Biochemist: The target is a BlaI/MecI/CopY family transcriptional regulator from Eubacteriales.

Target sequence: MKGKKVHVRLTNSELAMMQLLWEAGRPLNRAEIMEIALRDPDDPLFAKNSFHVIINNLMQYQFIAAFMNNGAGRKNARRFAPMITRNEYFAQQISTTEHYTAADIPEIVAAMFKYTKGADREELLPKIEQAVRRNSK

Starting minibinder: MDVLEAAWEIAQEVKGQPNAYELAREEWEKVKAEYLRQGGSVSEEEEEQVLQVFRVHAGDAYQ

The predicted pose of the binder on its target:
Amino acid sequence: MKGKKVHVRLTNSELAMMQLLWEAGRPLNRAEIMEIALRDPDDPLFAKNSFHVIINNLMQYQFIAAFMNNGAGRKNARRFAPMITRNEYFAQQISTTEHYTAADIPEIVAAMFKYTKGADREELLPKIEQAVRRNSK
Amino acid sequence: MDVLEAAWEIAQEVKGQPNAYELAREEWEKVKAEYLRQGGSVSEEEEEQVLQVFRVHAGDAYQ
């Protein structure tokens, strides 16, 4: 469909996988992921049977990638890691909302200060400018 | 070449240094140039994936 923005909204289980991988700080294989996801048997992060569906969807979205375990001796010992930061995901959710334009950015930022208790404008405004200049490359 | 594995290895070497993203890009250009000399190729999609590995995994997460 031409001209439509691609909007990717994760299910609760897909987001739980992303949070797991963002917190891990390194690529994890299936066994490591499932150990974390099922650590609390009364409150799993997602159903044991959902692993392949979640991974396949996140790979299709390009939110994760598989890293091969060269020289490890295990067949199919793929490790998974994020290909999008948490902050990039949130920005994507905002920027793919219907009717969003770049003109909305200043008011969205202003609202973030309104809803973030303790946000120091004098500290954060220069850091925002620096981050924007860095990311425009 | 496995571009994602190469990118991961570069990211780990520079992680925690000042300007880690730029250091990773510089090292990647050297690795890529050698691969191209050997007759290899790197697609635009592969290049973007490499750069994204650097943004996500070599970025300034340290205080």
């Amino acid at each position: 469909m031409k001209g439509k923005k691609v909007h990717v909204r994760l299910t609760n289980s897909e987001l739980a996988m992303m949070q797991l991988l963002w917190e891990a700080g390194r690529p994890l294989n299936r066994a490591e992921i499932m150990e974390i996801a099922l650590r609390d048997p009364d409150d799993p992060l997602f159903a044991k049977n959902s692993f392949h569906v979640i991974i396949n969807n996140l790979m299709q979205y390009q939110f994760i990638a598989a890293f091969m375990n060269n020289g490890a001796g295990r067949k199919n010992a793929r490790r998974f890691a994020p290909m999008i930061t948490r902050n990039e995901y949130f920005a994507q959710q905002i920027s793919t909302t219907e009717h969003y334009t770049a003109a909305d950015i200043p008011e969205i930022v202003a609202a973030m200060f309104k809803y973030t208790k303790g946000a120091d404008r004098e500290e954060l405004l220069p850091k925002i400018e620096q981050a924007v200049r860095r990311n425009s490359k | 070449m496995d571009v994602l594995e190469a990118a991961w290895e570069i990211a780990q070497e520079v992680k925690g240094q000042p300007n880690a993203y730029e250091l990773a890009r510089e090292e990647w250009e050297k690795v890529k140039a050698e691969y191209l000399r050997q007759g290899g190729s790197v697609s635009e999609e592969e290049e973007e994936q490499v750069l994204q590995v650097f943004r996500v995994h070599a970025g300034d997460a340290y205080q």

Structural biologist: Every structure and binding outcome here comes from computation, not measurement.

Biochemist: Do W8K and R55N together improve the binder's affinity?

Structural biologist: No, predicted affinity drops sharply, so the starting design stays the running best. Binder Trp8 lies against target Arg26, Pro27 and Phe67, while Arg55 has no stable partner. The variant cannot be placed reliably, and losing that broad aromatic ring is the likelier cause.

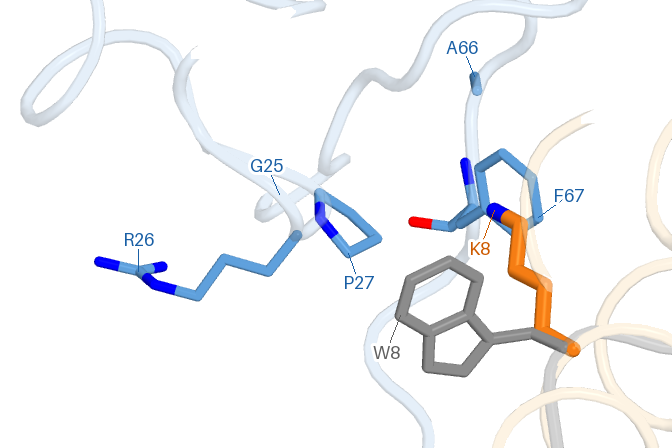
W8K, overlaid on the earlier pose near target Arg26, Pro27 and Phe67, with the old side chain gray, the new one orange and target residues blue. In every panel, a dashed line is a polar contact in that particular model; the description keeps to bonds found in a majority of the models.

Biochemist: Is H57Y a gain, a loss or neutral for binding?

Structural biologist: A predicted gain, and it becomes the running best. Binder His57 hydrogen-bonds to the backbone of target Pro82; tyrosine instead rests against target Gly25, Arg26, Pro27 and Ala81. The pose shifts, and binder Val56 loses contact with target Met83 and Ile84, but the larger ring apparently covers its patch well enough to compensate.

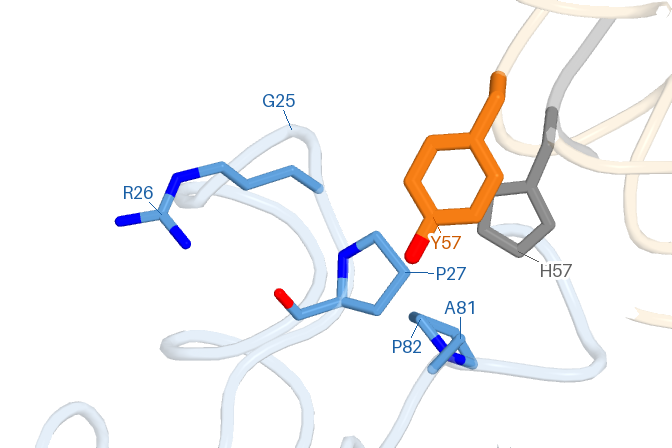
H57Y beside target Gly25, Arg26, Pro27, Ala81 and Pro82.

Biochemist: Suppose Q52R, R55K, Y57V and Q63H are introduced. What happens?

Structural biologist: Predicted binding weakens greatly, and no convincing pose remains. In the running best, binder Gln52 hydrogen-bonds to target Met83 and Glu88, and binder Arg55 now forms a salt bridge with that glutamate. Valine is probably too small to replace Tyr57, though the four swaps cannot be separated.

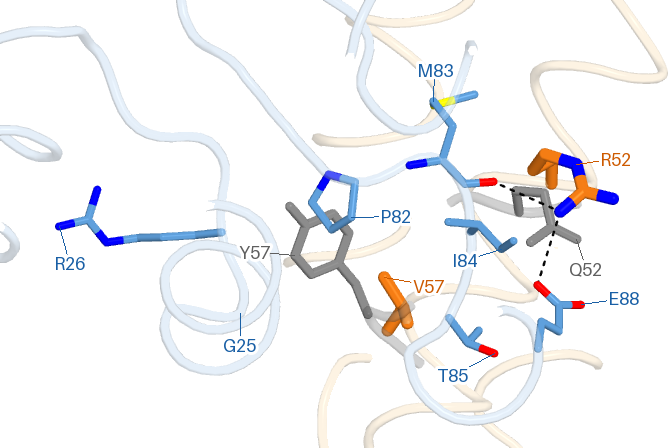
Q52R and Y57V with target Gly25, Arg26, Met83 and Glu88.

Biochemist: Is binding worse or better with D2H and Q52V?

Structural biologist: Neither; the prediction is about unchanged, and the running best stands. Binder Val52 still leans on target Met83 but loses glutamine's hydrogen bonds, which suggests they are dispensable here. Binder His2 only grazes target Phe67 and Met68, where Asp2 has no steady contact.

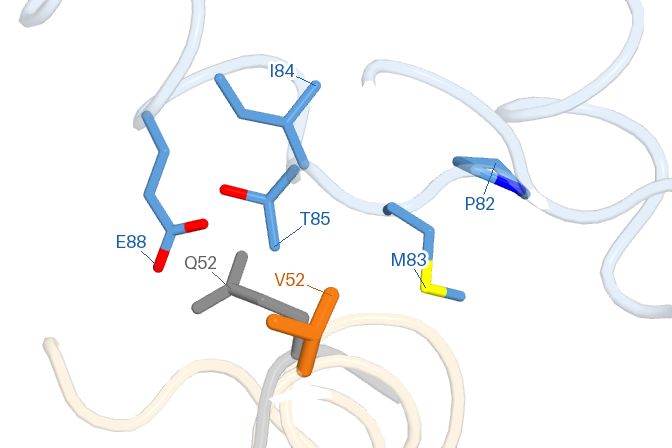
Q52V near target Met83 and Glu88.

Biochemist: If the binder carries L4D, does binding get stronger?

Structural biologist: No, it is predicted to be far weaker, with no dependable pose. Binder Leu4 sits against target Phe67. Aspartate is shorter and charged, and stripping away its water beside an aromatic ring is probably costly.

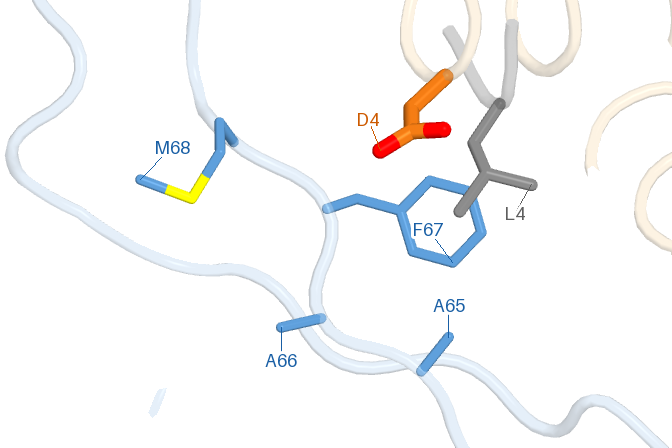
L4D near target Ala65, Phe67 and Met68.

Biochemist: Do Q52N and R55K weaken or strengthen the grip?

Structural biologist: They strengthen the modelled grip, and both are carried forward. Binder Asn52 keeps the packing and backbone hydrogen bond with target Met83 but gives up the bond to target Glu88. Binder Lys55 merely brushes target Thr85 and Glu88, without arginine's salt bridge. These thinner contacts do not explain the gain.

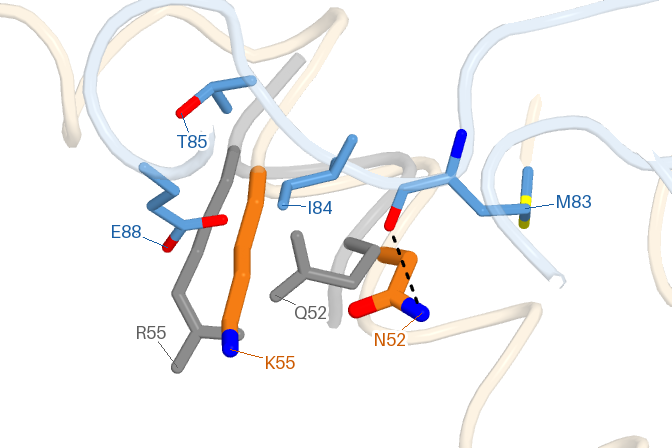
Q52N and R55K beside target Met83, Thr85 and Glu88.

Biochemist: Does affinity improve with E5P, Y57F and D60L?

Structural biologist: No, computed affinity falls steeply. Binder Phe57 keeps tyrosine's packing partners, and position 60 remains marginal. Proline removes binder Glu5's salt bridge to target Arg79 and may distort the first helix, making it the leading suspect. New contacts elsewhere, including a hydrogen bond from binder Glu45 to target Gln62, do not compensate.

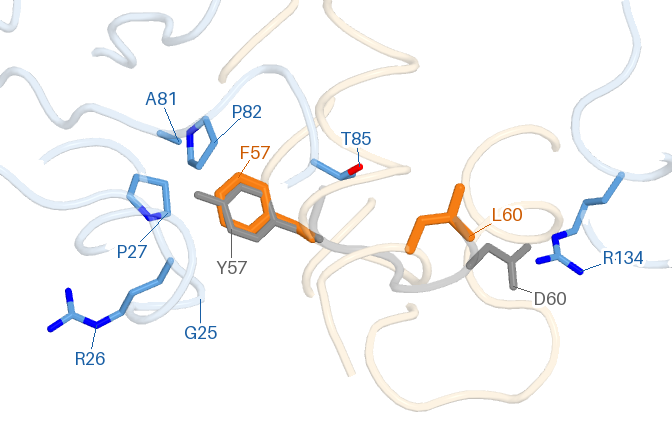
Y57F and D60L with target Arg26, Pro27, Ala81 and Arg134.

Biochemist: How would you label E13K, Y35H, G59D and Y62N: gain, loss or neutral?

Structural biologist: A predicted gain, so all four join the running best. Binder Asn62 settles against target Thr85, whereas Tyr62 only skims target Asn87. The other three positions have no stable target contact before or after. The new contact may help, but no variant isolates it.

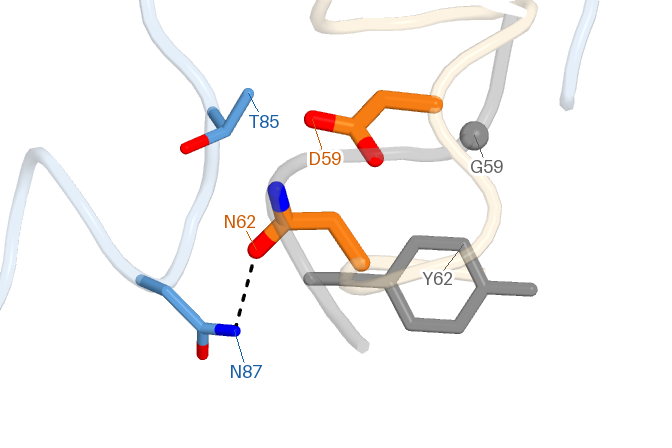
Y62N and G59D with target Thr85 and Asn87.

Biochemist: Suppose the binder takes on E5Q, K15A and E47Q. What follows?

Structural biologist: Binding is expected to improve, and this becomes the running best. Binder Gln5 hydrogen-bonds to target Arg79, replacing glutamate's salt bridge and its packing against target Phe67, so a charge seems unnecessary there. Binder Asp2 also gains packing against target Met68. Positions 15 and 47 make no steady contact, though they could contribute indirectly.

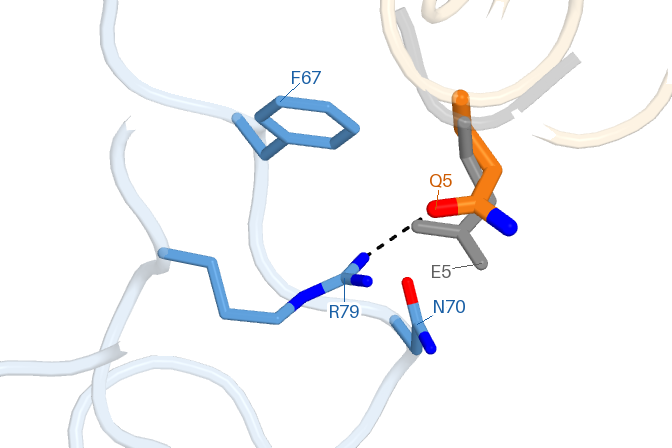
E5Q near target Phe67, Asn70 and Arg79.

Biochemist: Is binding better or worse with D2E, Q5T, N52S and Y57D?

Structural biologist: Much worse in the prediction, with no trustworthy pose. The first three swaps alter the binder's hydrogen-bond partners for target Met68, Arg79 and Met83, and the fourth replaces Tyr57's ring with a small charged group. Any could contribute.

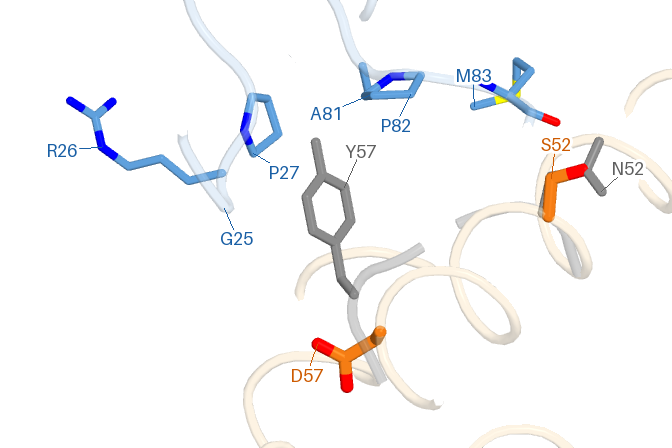
Y57D and N52S, overlaid on the earlier pose near target Arg26, Pro27, Ala81 and Met83.

Biochemist: With E27L, Q49A and N52E, does the binder hold more strongly?

Structural biologist: No, modelled binding is far weaker, and its placement is uncertain. Binder Gln49 and Asn52 both lie against target Met83, while Glu27 has no steady partner. Alanine offers less surface, and glutamate cannot donate a hydrogen bond as asparagine can, so the hold on that methionine plausibly suffers.

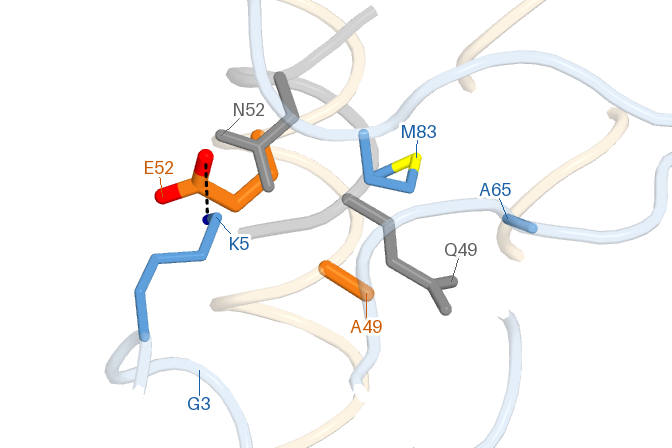
N52E and Q49A with target Lys5, Ala65 and Met83.

Biochemist: Do E27L, L36E, Y57M and N62L loosen or tighten the grip?

Structural biologist: They loosen the predicted grip greatly, leaving no reliable pose. Of these binder positions, only 57 steadily touches the target in the running best. Flexible methionine may be a poor substitute for a flat ring, and L36E might also unsettle the binder's second helix.

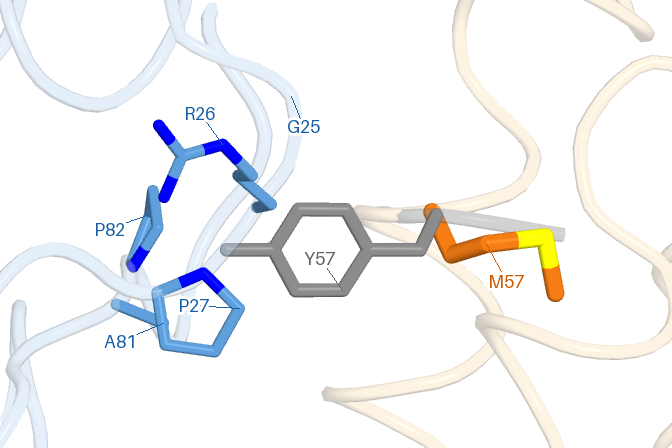
Y57M beside target Gly25, Arg26, Pro27 and Ala81.

Biochemist: Does V53D improve affinity?

Structural biologist: No, predicted affinity drops heavily, and no clear pose emerges. Binder Val53 only grazes target Met83, so lost contact hardly explains it. A charge beside that nonpolar side chain may be unfavorable, or aspartate may destabilize the binder's third helix.

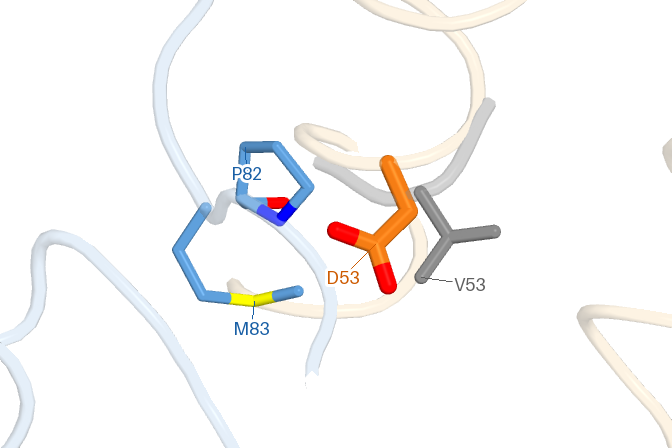
V53D, overlaid on the earlier pose near target Pro82 and Met83.

Biochemist: Gain, loss or neutral for D2V?

Structural biologist: A large predicted loss. Binder Asp2 now rests against target Met68 and hydrogen-bonds to its backbone. Valine's side chain cannot make that bond and scarcely reaches the methionine, and binder Leu4 loses target Ala65. The earlier tolerance of histidine may reflect a design in which Asp2 is not yet engaged.

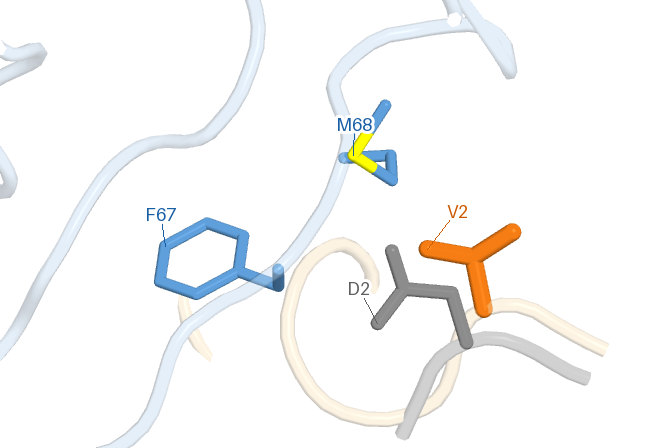
D2V beside target Phe67 and Met68.

Biochemist: Suppose M1F and N52F go in. What happens to binding?

Structural biologist: It is expected to weaken greatly. Binder Phe52 spreads over target Met83, Ile84 and Thr85 but loses the backbone hydrogen bond, and binder position 1 loses its faint touch on target Met68. The pose is different. Since valine is tolerated earlier at 52, bulk seems a likelier problem than the missing bond alone.

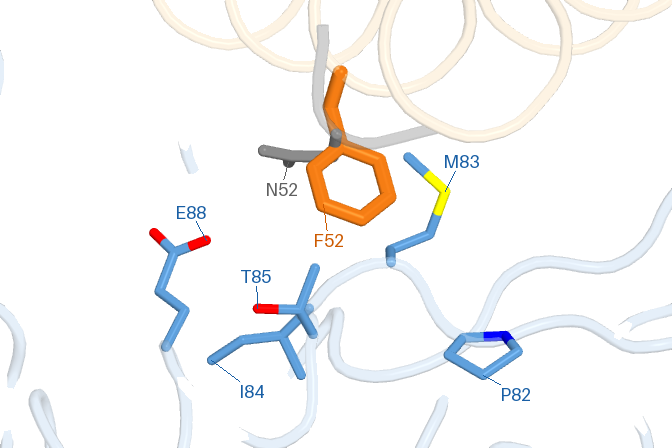
N52F near target Met83, Ile84 and Thr85.

Biochemist: Is binding worse or better with D2G and L4E?

Structural biologist: Far worse, as modelled. Binder Gly2 lets go of target Met68, while binder Glu4 keeps target Ala65 and Phe67 but loses Met83. The hydrogen bond from binder Gln5 to target Arg79 also disappears. This fits the single swaps at both positions, which suggest keeping Asp2 and avoiding negative charge at 4.

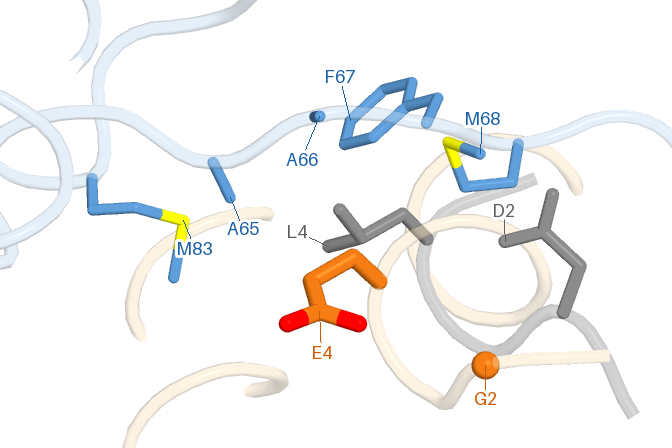
L4E and D2G with target Ala65, Phe67, Met68 and Met83.

Biochemist: If the binder carries D2E, L4A, Q5R and V56M, does binding get stronger?

Structural biologist: No, it is predicted to be much weaker. The pose shifts, and binder Met56 adds target Met83 and Ile84 to valine's partners, Pro82 and Thr85. However, the hydrogen bonds to target Met68 and Arg79 vanish, and binder Ala4 no longer reaches target Ala65. Binder Arg5 may also repel target Arg79. The losses apparently outweigh the new contacts.

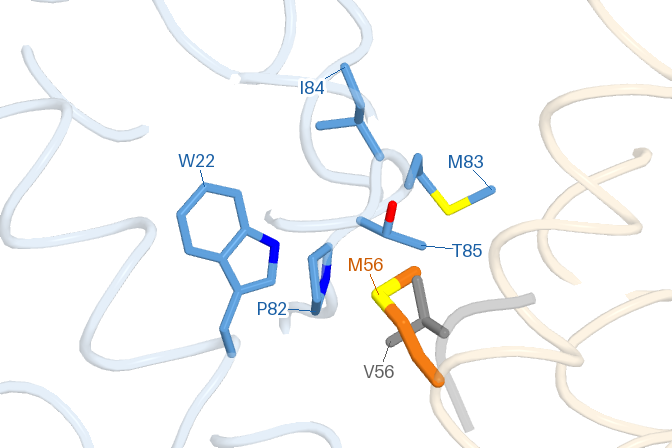
V56M with target Pro82, Met83, Ile84 and Thr85.

Biochemist: Which design is best overall?

Structural biologist: The one carrying E5Q, E13K, K15A, Y35H, E47Q, Q52N, R55K, H57Y, G59D and Y62N. It is predicted to bind far better than the start, with a confidently modelled interface.

Final sequence: MDVLQAAWEIAQKVAGQPNAYELAREEWEKVKAEHLRQGGSVSEEEQEQVLNVFKVYADDANQ

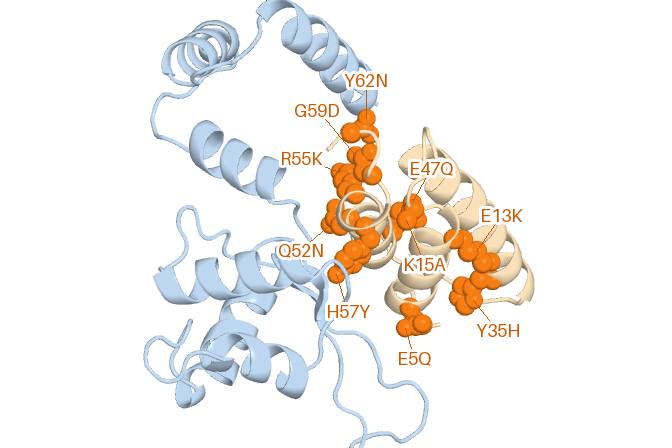
The final complex, with the target pale blue, the binder pale orange and side chains that differ from the start as orange spheres.

Biochemist: What does this target want from a binder?

Structural biologist: The predictions favor aromatic rings against the target's Arg26 and Pro27 loop, supplied by binder Trp8 and Tyr57; that tyrosine is the only gain traced to a single swap. They also favor nonpolar packing, with binder Leu4 against target Ala65, Phe67 and Met83, and binder Val56 against target Pro82 and Thr85.

Around these, the favored design uses polar side chains. Binder Asp2 and Asn52 hydrogen-bond to the backbones of target Met68 and Met83, respectively, and binder Gln5 to target Arg79. Binder Gln49 lies against target Met83, and in the final model binder Lys55 forms a salt bridge with target Glu88.

The predictions argue most directly against negative charge at binder positions 4 and 53, and against valine at 2. With less certainty, because those swaps come in groups, they disfavor losing the ring at 8 or 57, proline or arginine at 5, and bulky or charged residues at 52.